A nanobody against a four helix bundle protein

Let us begin with a phenylalanine. It sits on a helix near the C-terminal end of our target, a four helix bundle protein, and the side chains of the starting nanobody gather around its ring. Whatever we say here about structure or binding comes from a computer's predictions, with no laboratory measurement behind it.

Here is the target: MRDYKKLEVWKKAHELNMFIKKNIAIQFPKEERFELTSQLTRASLSIPLNIVEGCGRFTDKDFAHFLDNALGSANEIDYCCLCALELKYISEDDYEKVNQSINEVRAMLISFLKFLRSGGTKP

And here is the starting nanobody: QLQLVESGGGLVQAGGSLRLSCTASGSTSPMGWFRQGPGKEREFVAYISASGGSTYYADSVKGRFTISRDNAKNTLYLQMNSLKSEDTAVYYCAAIPLSNPDELVWGKGTRVTVSS

Co-folded model of the target and the binder:
């Protein structure tokens, strides 16, 4: 079993999750509690959880599948935060901070996926 | 146009050790090792993050192989211990260049043969 705590991508995903919960989601109005806030917080947790689950898998292809799910969750966060910006729940400054962190995590996921998927002989 | 040059391959007895090196012609981000055994598909061996702080190994080599890098020298290493006949393969260095992060660049490979 992999120690997910040693993966840089997990550390960055964990930091993103905590930042969103502590600094972003709390700014949303109560009306969003079961809508936008719920979607954002679920997607934010999903990134590090998928990395953790992938670390428990036997094959690199299974691990890559979970990292792909994590990438999808990063895209969900990106959209949720854009909505929050346009609905004026968060400042442009806060949006930029989150966007920068999302992009960093996405880049790490994409890079790691490239290595995992480059196994196998290409025709 | 990043170039990767592997070295350190050779013939070694089972149970022995070998250290592979890969020198990059420029700065890189994540790097890794792959291998292709006779009649087999190329398989992932090991990954190291840009900083060198995060590593990941295929289950078949975990505990026996150690990946490391020296960013001052643009050099990637693979320390291979307790070698088995199943480790016989051409070992390829791979890297993602800083200038074009959408591509994985490959070295030409270095052959490792583990005799029984």

We number straight along each chain, without an antibody numbering scheme, and our phenylalanine is then F115. The site also takes in its helical neighbours S111, F112, K114 and L116, the tail beyond them, an N-terminal stretch from R2 to V9, and a patch around D60 and F63. Each round edits the best design so far, which we call the parent.

Round 1. The edit is M31R, at the end of the binder's CDR1, where the methionine only grazes target F115. Following M31R, the binder is predicted to bind more weakly, so the parent stands. The variant cannot be placed on the target with confidence, which leaves us no new contacts to read. A long, charged side chain is probably hard to accommodate so near a hydrophobic contact.

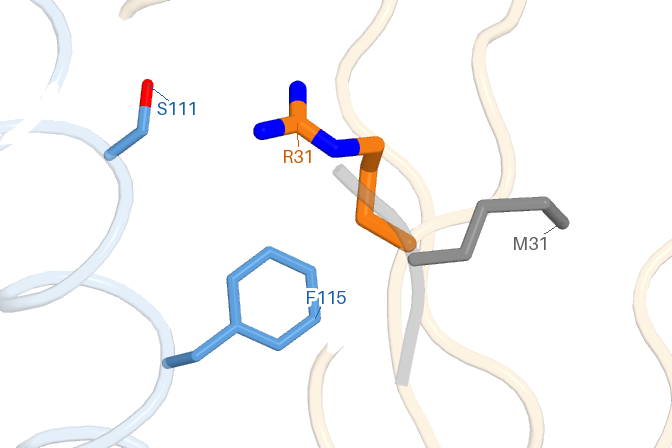
M31R is shown near target S111 and F115, with the old side chain in gray, the new one in orange and the target's residues in blue. These views use one predicted model apiece and draw its polar contacts as dashes; the text follows the consensus of the predictions, so the two can differ.

Round 2. Next door in the binder we have G32Y, at a glycine that makes only glancing contact with target F115. The predicted change in binding is a large decrease, and the glycine stays. No reliable complex emerges. Glycine has no side chain, so a tyrosine may be filling space that the target's ring needs.

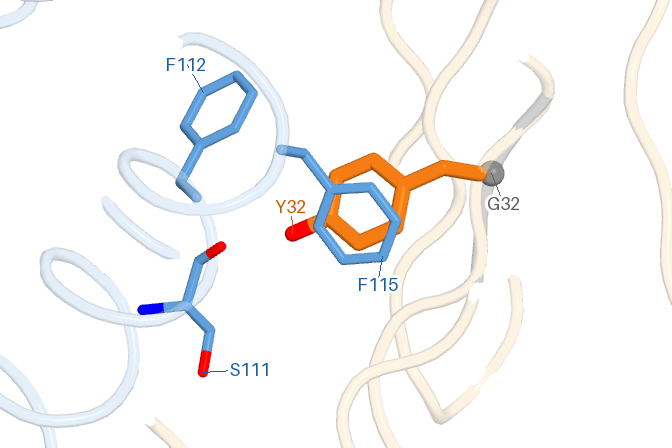
G32Y is laid onto the parent's pose, beside target S111, F112 and F115.

Round 3. Now we take Y56N, at the far end of the binder's CDR2. The tyrosine lies against target R2, F63, F112 and L116, and hydrogen bonds to D60. Y56N is expected to make binding weaker, and it is dropped. The variant's position is uncertain, but we can infer that asparagine, although able to hydrogen bond, is too short and polar to replace a ring among those side chains.

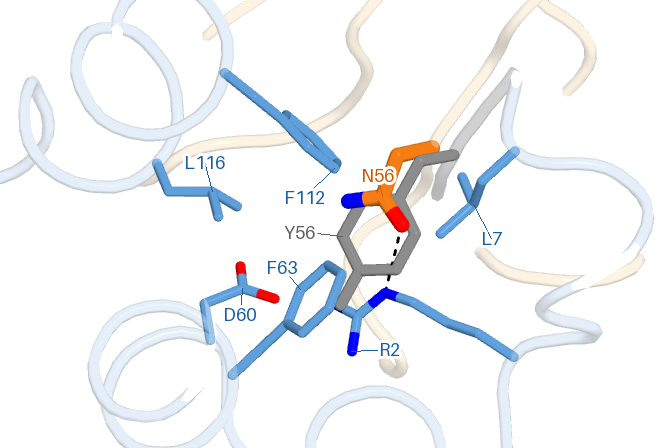
Y56N is shown among target R2, L7, D60, F63, F112 and L116.

Round 4. Y56K replaces the same tyrosine, with its bond to target D60 and its packing against F63 and F112. Following this edit, the binder is predicted to bind far more weakly, so the parent is unchanged. Lysine could in principle pair with D60, but no dependable arrangement appears. It likely suffers both from lacking a flat ring and from bringing a positive charge close to target R2.

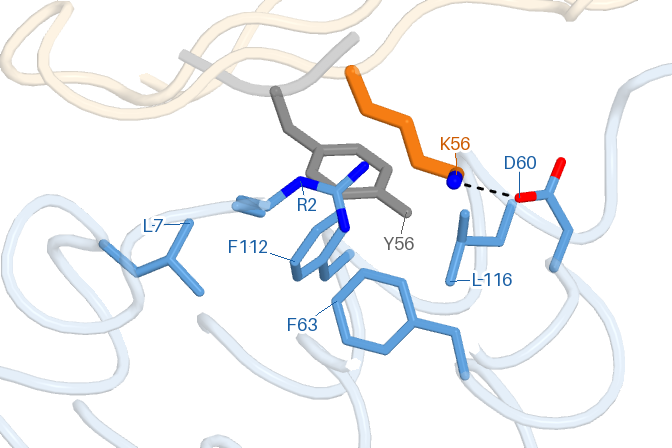
Y56K is shown with target R2, D60, F63 and F112 and their neighbours.

Round 5. Y56W puts tryptophan in place of that tyrosine, between target R2, D60, F63, F112 and L116. The computed change in binding is an increase, and this variant becomes the parent. W56 keeps the hydrogen bond to D60 and the contacts with R2, F63 and F112, and it gives up L116 while reaching target L7 and C55. Binder F44 also settles against D60. The larger ring system seems to fill this hollow better while still offering a hydrogen bond donor.

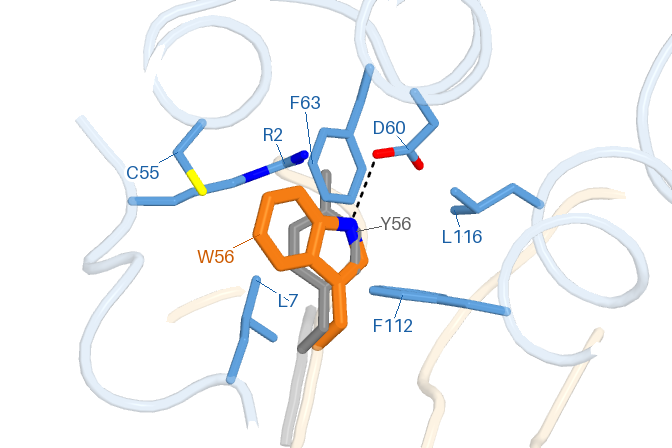
Y56W is shown among target R2, L7, C55, D60, F63, F112 and L116.

Round 6. We move to the binder's CDR3 for I96Q, where isoleucine rests on target S111 and F115. I96Q makes essentially no difference to predicted binding, and the parent keeps its isoleucine. Glutamine preserves both contacts and adds a hydrogen bond to S111. Elsewhere, binder L104 meets target K114, and binder S54 loses its bond to the backbone of target K6. Perhaps the new hydrogen bond only repays the cost of taking an amide out of water.

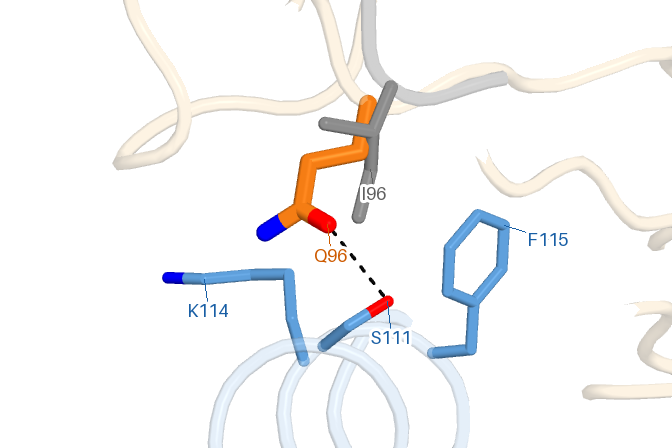
I96Q is shown beside target S111, K114 and F115.

Round 7. Here the edits come together, as P30A+T55I+A95V+I96Q. In the parent, P30 lies on target F115, T55 brushes L7, A95 brushes F115, and I96 rests on S111 and F115. Following these edits, the binder is predicted to bind more strongly, and all of them pass into the new parent. A30, I55 and V95 touch what their predecessors did, and Q96 again bonds to S111. The binder's CDR2 changes its grip: G53 forms a backbone-to-backbone hydrogen bond with target E8, and S54 bonds to the backbone of V9, while S49 lets go of E8 and S54 leaves K6 and L7. Binder L104 also picks up target K114. Since I96Q alone changes little, the other edits probably contribute, but we cannot single one out.

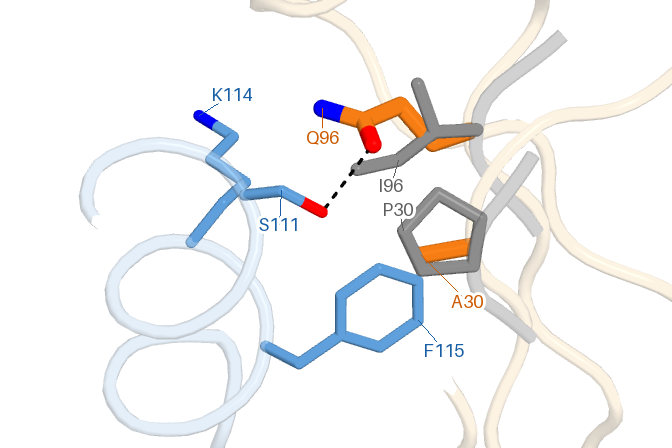
I96Q and P30A are shown with target S111, K114 and F115.

Round 8. L104V changes a leucine in the binder's CDR3 that leans on target K114 and F115. The predicted effect on binding is a large decrease, so we keep the leucine. There is no trustworthy complex to inspect. Valine is hydrophobic too, but it is shorter and branches next to the backbone, which suggests that reach and shape matter here.

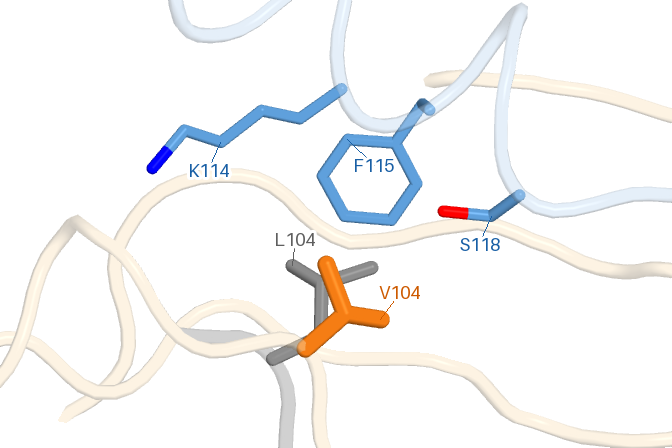
L104V is shown near target K114, F115 and S118.

Round 9. Consider S51I+I55T+A94L+L104Y. Binder S51 hydrogen bonds to target E8, I55 and A94 lightly touch L7 and F115 respectively, and L104 lies against K114 and F115. Together these edits make predicted binding much weaker, and none is kept. The variant finds no convincing placement. Losing the serine hydroxyl could hurt, as could crowding F115 with larger side chains, but this round cannot separate the causes.

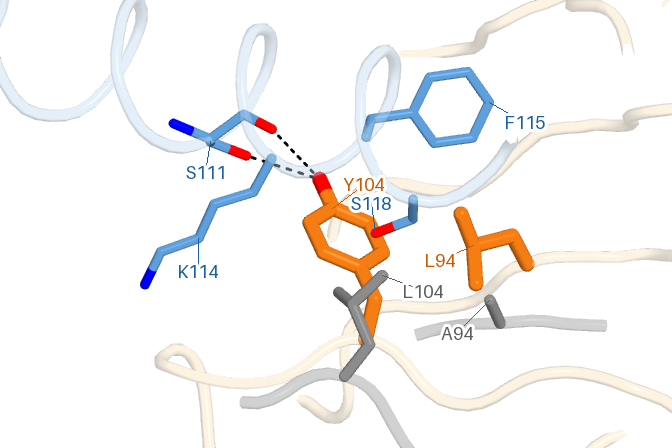
L104Y and A94L are shown with target S111, K114, F115 and S118.

Round 10. Y47W sits in the binder's framework just before CDR2, where tyrosine presses against target F112 and F115. Following Y47W, the binder is expected to bind far more weakly, and the tyrosine remains. We cannot read new contacts with any confidence. Tryptophan is still aromatic, so a plausible explanation is that its wider ring system does not fit against these phenylalanines.

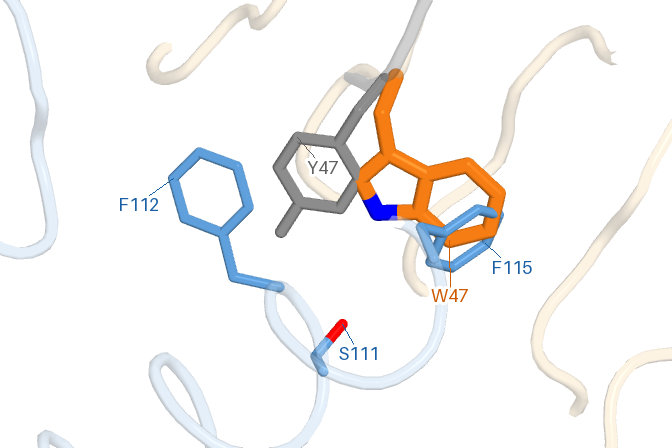
Y47W is laid onto the parent's pose, next to target S111, F112 and F115.

Round 11. W56L replaces the binder's tryptophan, which contacts target R2, L7, C55, F63 and F112 and bonds to D60. The modelled change in binding is a decrease, so W56 stays. Leucine reaches only R2 and F63. The binder also loses the bonds from G53 and S54 to the backbone of target E8 and V9 respectively, and the salt bridge from its D59 to target R2. New contacts from binder R42, Y47 and S49 to target P123, S111 and E8 apparently do not compensate. Taken with the other variants here, this points to a need for a broad ring with a hydrogen bond donor.

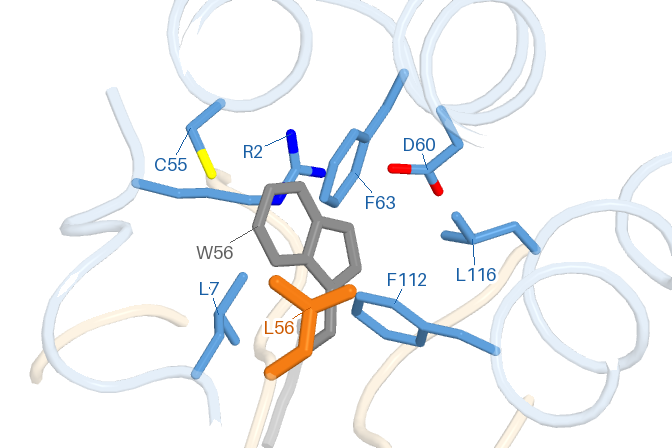
W56L is shown among target R2, L7, C55, D60, F63, F112 and L116.

Round 12. S54I changes the serine in the binder's CDR2 that hydrogen bonds to the backbone of target E8 and V9. S54I is predicted to make binding much weaker, and it is set aside. Isoleucine lies against target V9 and F112, and binder Y47 gains a bond to S111, but the bonds from position 54 to the backbone are gone. Hydrophobic contact seems a poor exchange for satisfying those polar backbone groups.

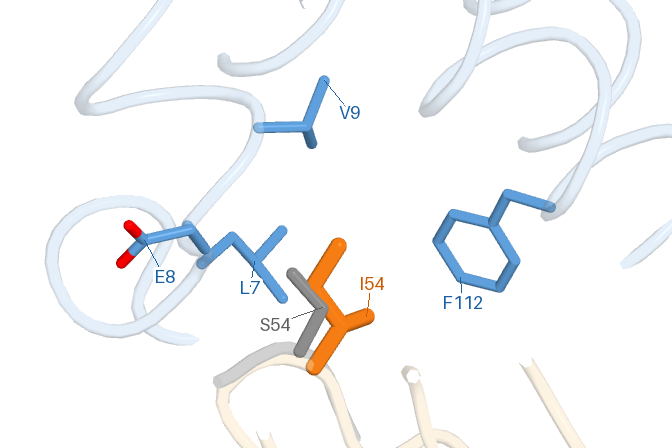
S54I is shown beside target L7, E8, V9 and F112.

Round 13. Y47D takes us back to the binder tyrosine that lies on target F112 and F115. Following this edit, the binder is computed to bind far more weakly, so the parent stands. No well-defined complex results. Aspartate presumably removes the ring packing and puts a charge against a nonpolar surface. Alongside Y47W, it suggests that this position is sensitive to both size and chemistry.

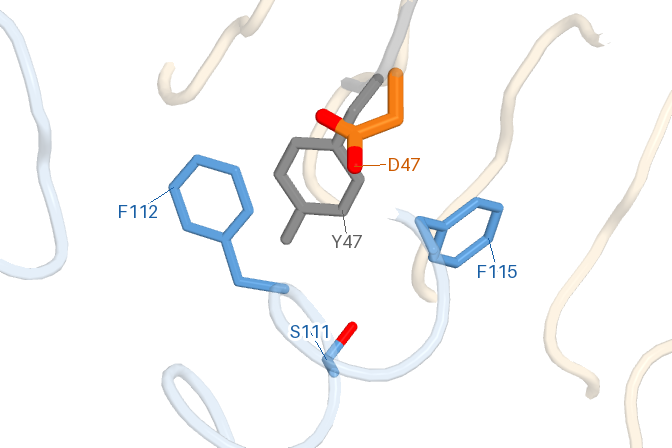
Y47D is laid onto the parent's pose, with target S111, F112 and F115.

Round 14. S54N replaces the binder serine that bonds to the backbone of target E8 and V9. The predicted change in binding is a large increase, and we have a new parent. Asparagine keeps those hydrogen bonds and also nestles against both residues. Binder Y47 now touches and hydrogen bonds to target S111, while W56 loses contact with target L7. That Y47 bond also appears with W56L and S54I, so it is unlikely to explain the gain by itself. More probably, asparagine adds packing while preserving the polar bonds that isoleucine sacrifices.

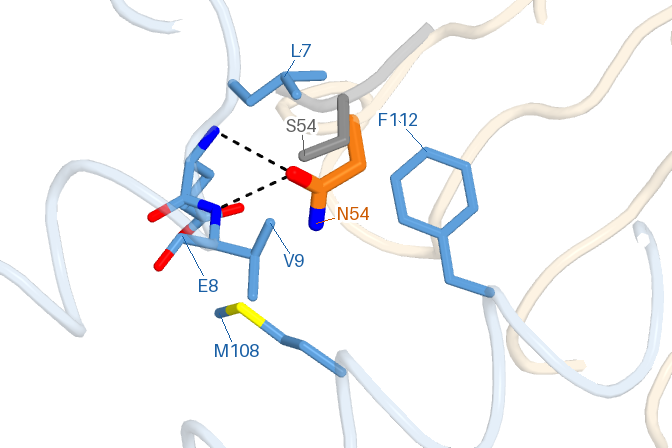
S54N is shown with target L7, E8, V9, M108 and F112.

Round 15. L104Q exchanges the binder leucine lying against target K114 and F115 for glutamine. L104Q makes modelled binding much weaker, and the leucine is retained. The variant's placement is too uncertain to describe. Glutamine has the reach that valine lacks, but its tip is polar, so the position appears to need length and hydrophobic surface together.

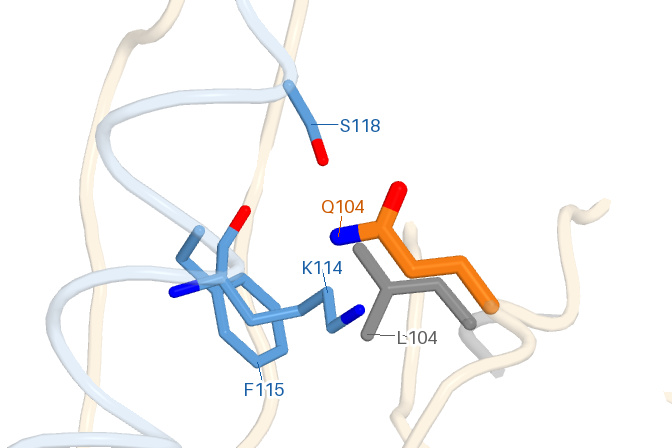
L104Q is laid onto the parent's pose, near target K114, F115 and S118.

Round 16. A50S adds a hydroxyl to an alanine in the binder's CDR2 that has no consistent contact with the target. Following A50S, the binder is predicted to bind about as strongly as before, and the edit is not carried forward. Serine finds no lasting partner on the target either, which is probably why so small a change matters little.

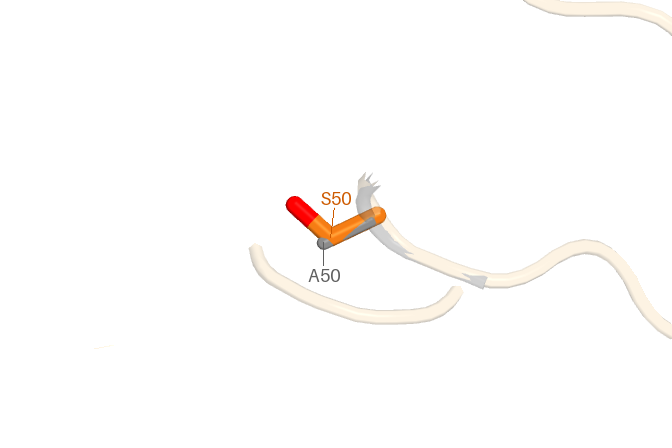
A50S is shown with no target residue close enough to be drawn.

The best design overall is therefore the parent from round 14. It carries P30A+S54N+T55I+Y56W+A95V+I96Q, has a confidently modelled interface, and is predicted to bind far more strongly than the starting nanobody.

Here is its sequence: QLQLVESGGGLVQAGGSLRLSCTASGSTSAMGWFRQGPGKEREFVAYISASGGNIWYADSVKGRFTISRDNAKNTLYLQMNSLKSEDTAVYYCAVQPLSNPDELVWGKGTRVTVSS

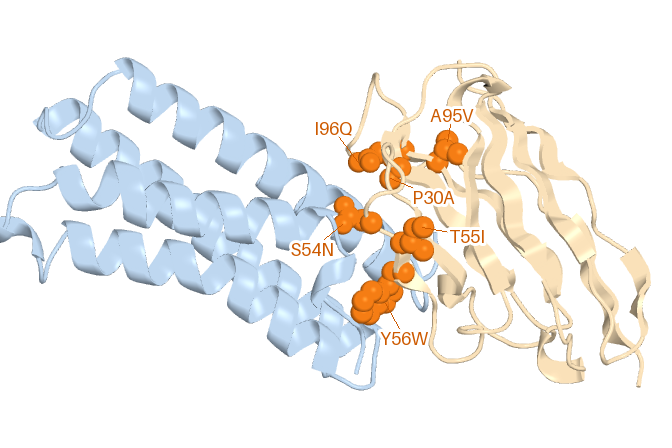
The whole final complex is shown with the target in pale blue, the binder in pale orange and the side chains that differ from the start as orange spheres.

So what does this target want from a binder? Around target F115, the predictions favor a closely fitted, largely hydrophobic cradle, with tyrosine at binder position 47 and leucine at 104. Binder A30, F34, F44 and Q96 complete it, although the phenylalanines are untested, and isoleucine does about as well as glutamine at 96 when compared directly. In the hollow lined by target R2, D60, F63 and F112, they favor a large aromatic hydrogen bond donor at binder position 56, with tryptophan ahead of tyrosine. Along the backbone of target E8 and V9, they favor a compact polar side chain at binder position 54, with asparagine well ahead of serine.

The same predictions tell us what to avoid in the binder: arginine at 31, a bulky replacement for G32, a larger ring or an acid at 47, a shorter or polar side chain at 104, a non-aromatic one at 56, and a hydrophobic one at 54 that gives up the bonds to the target's backbone.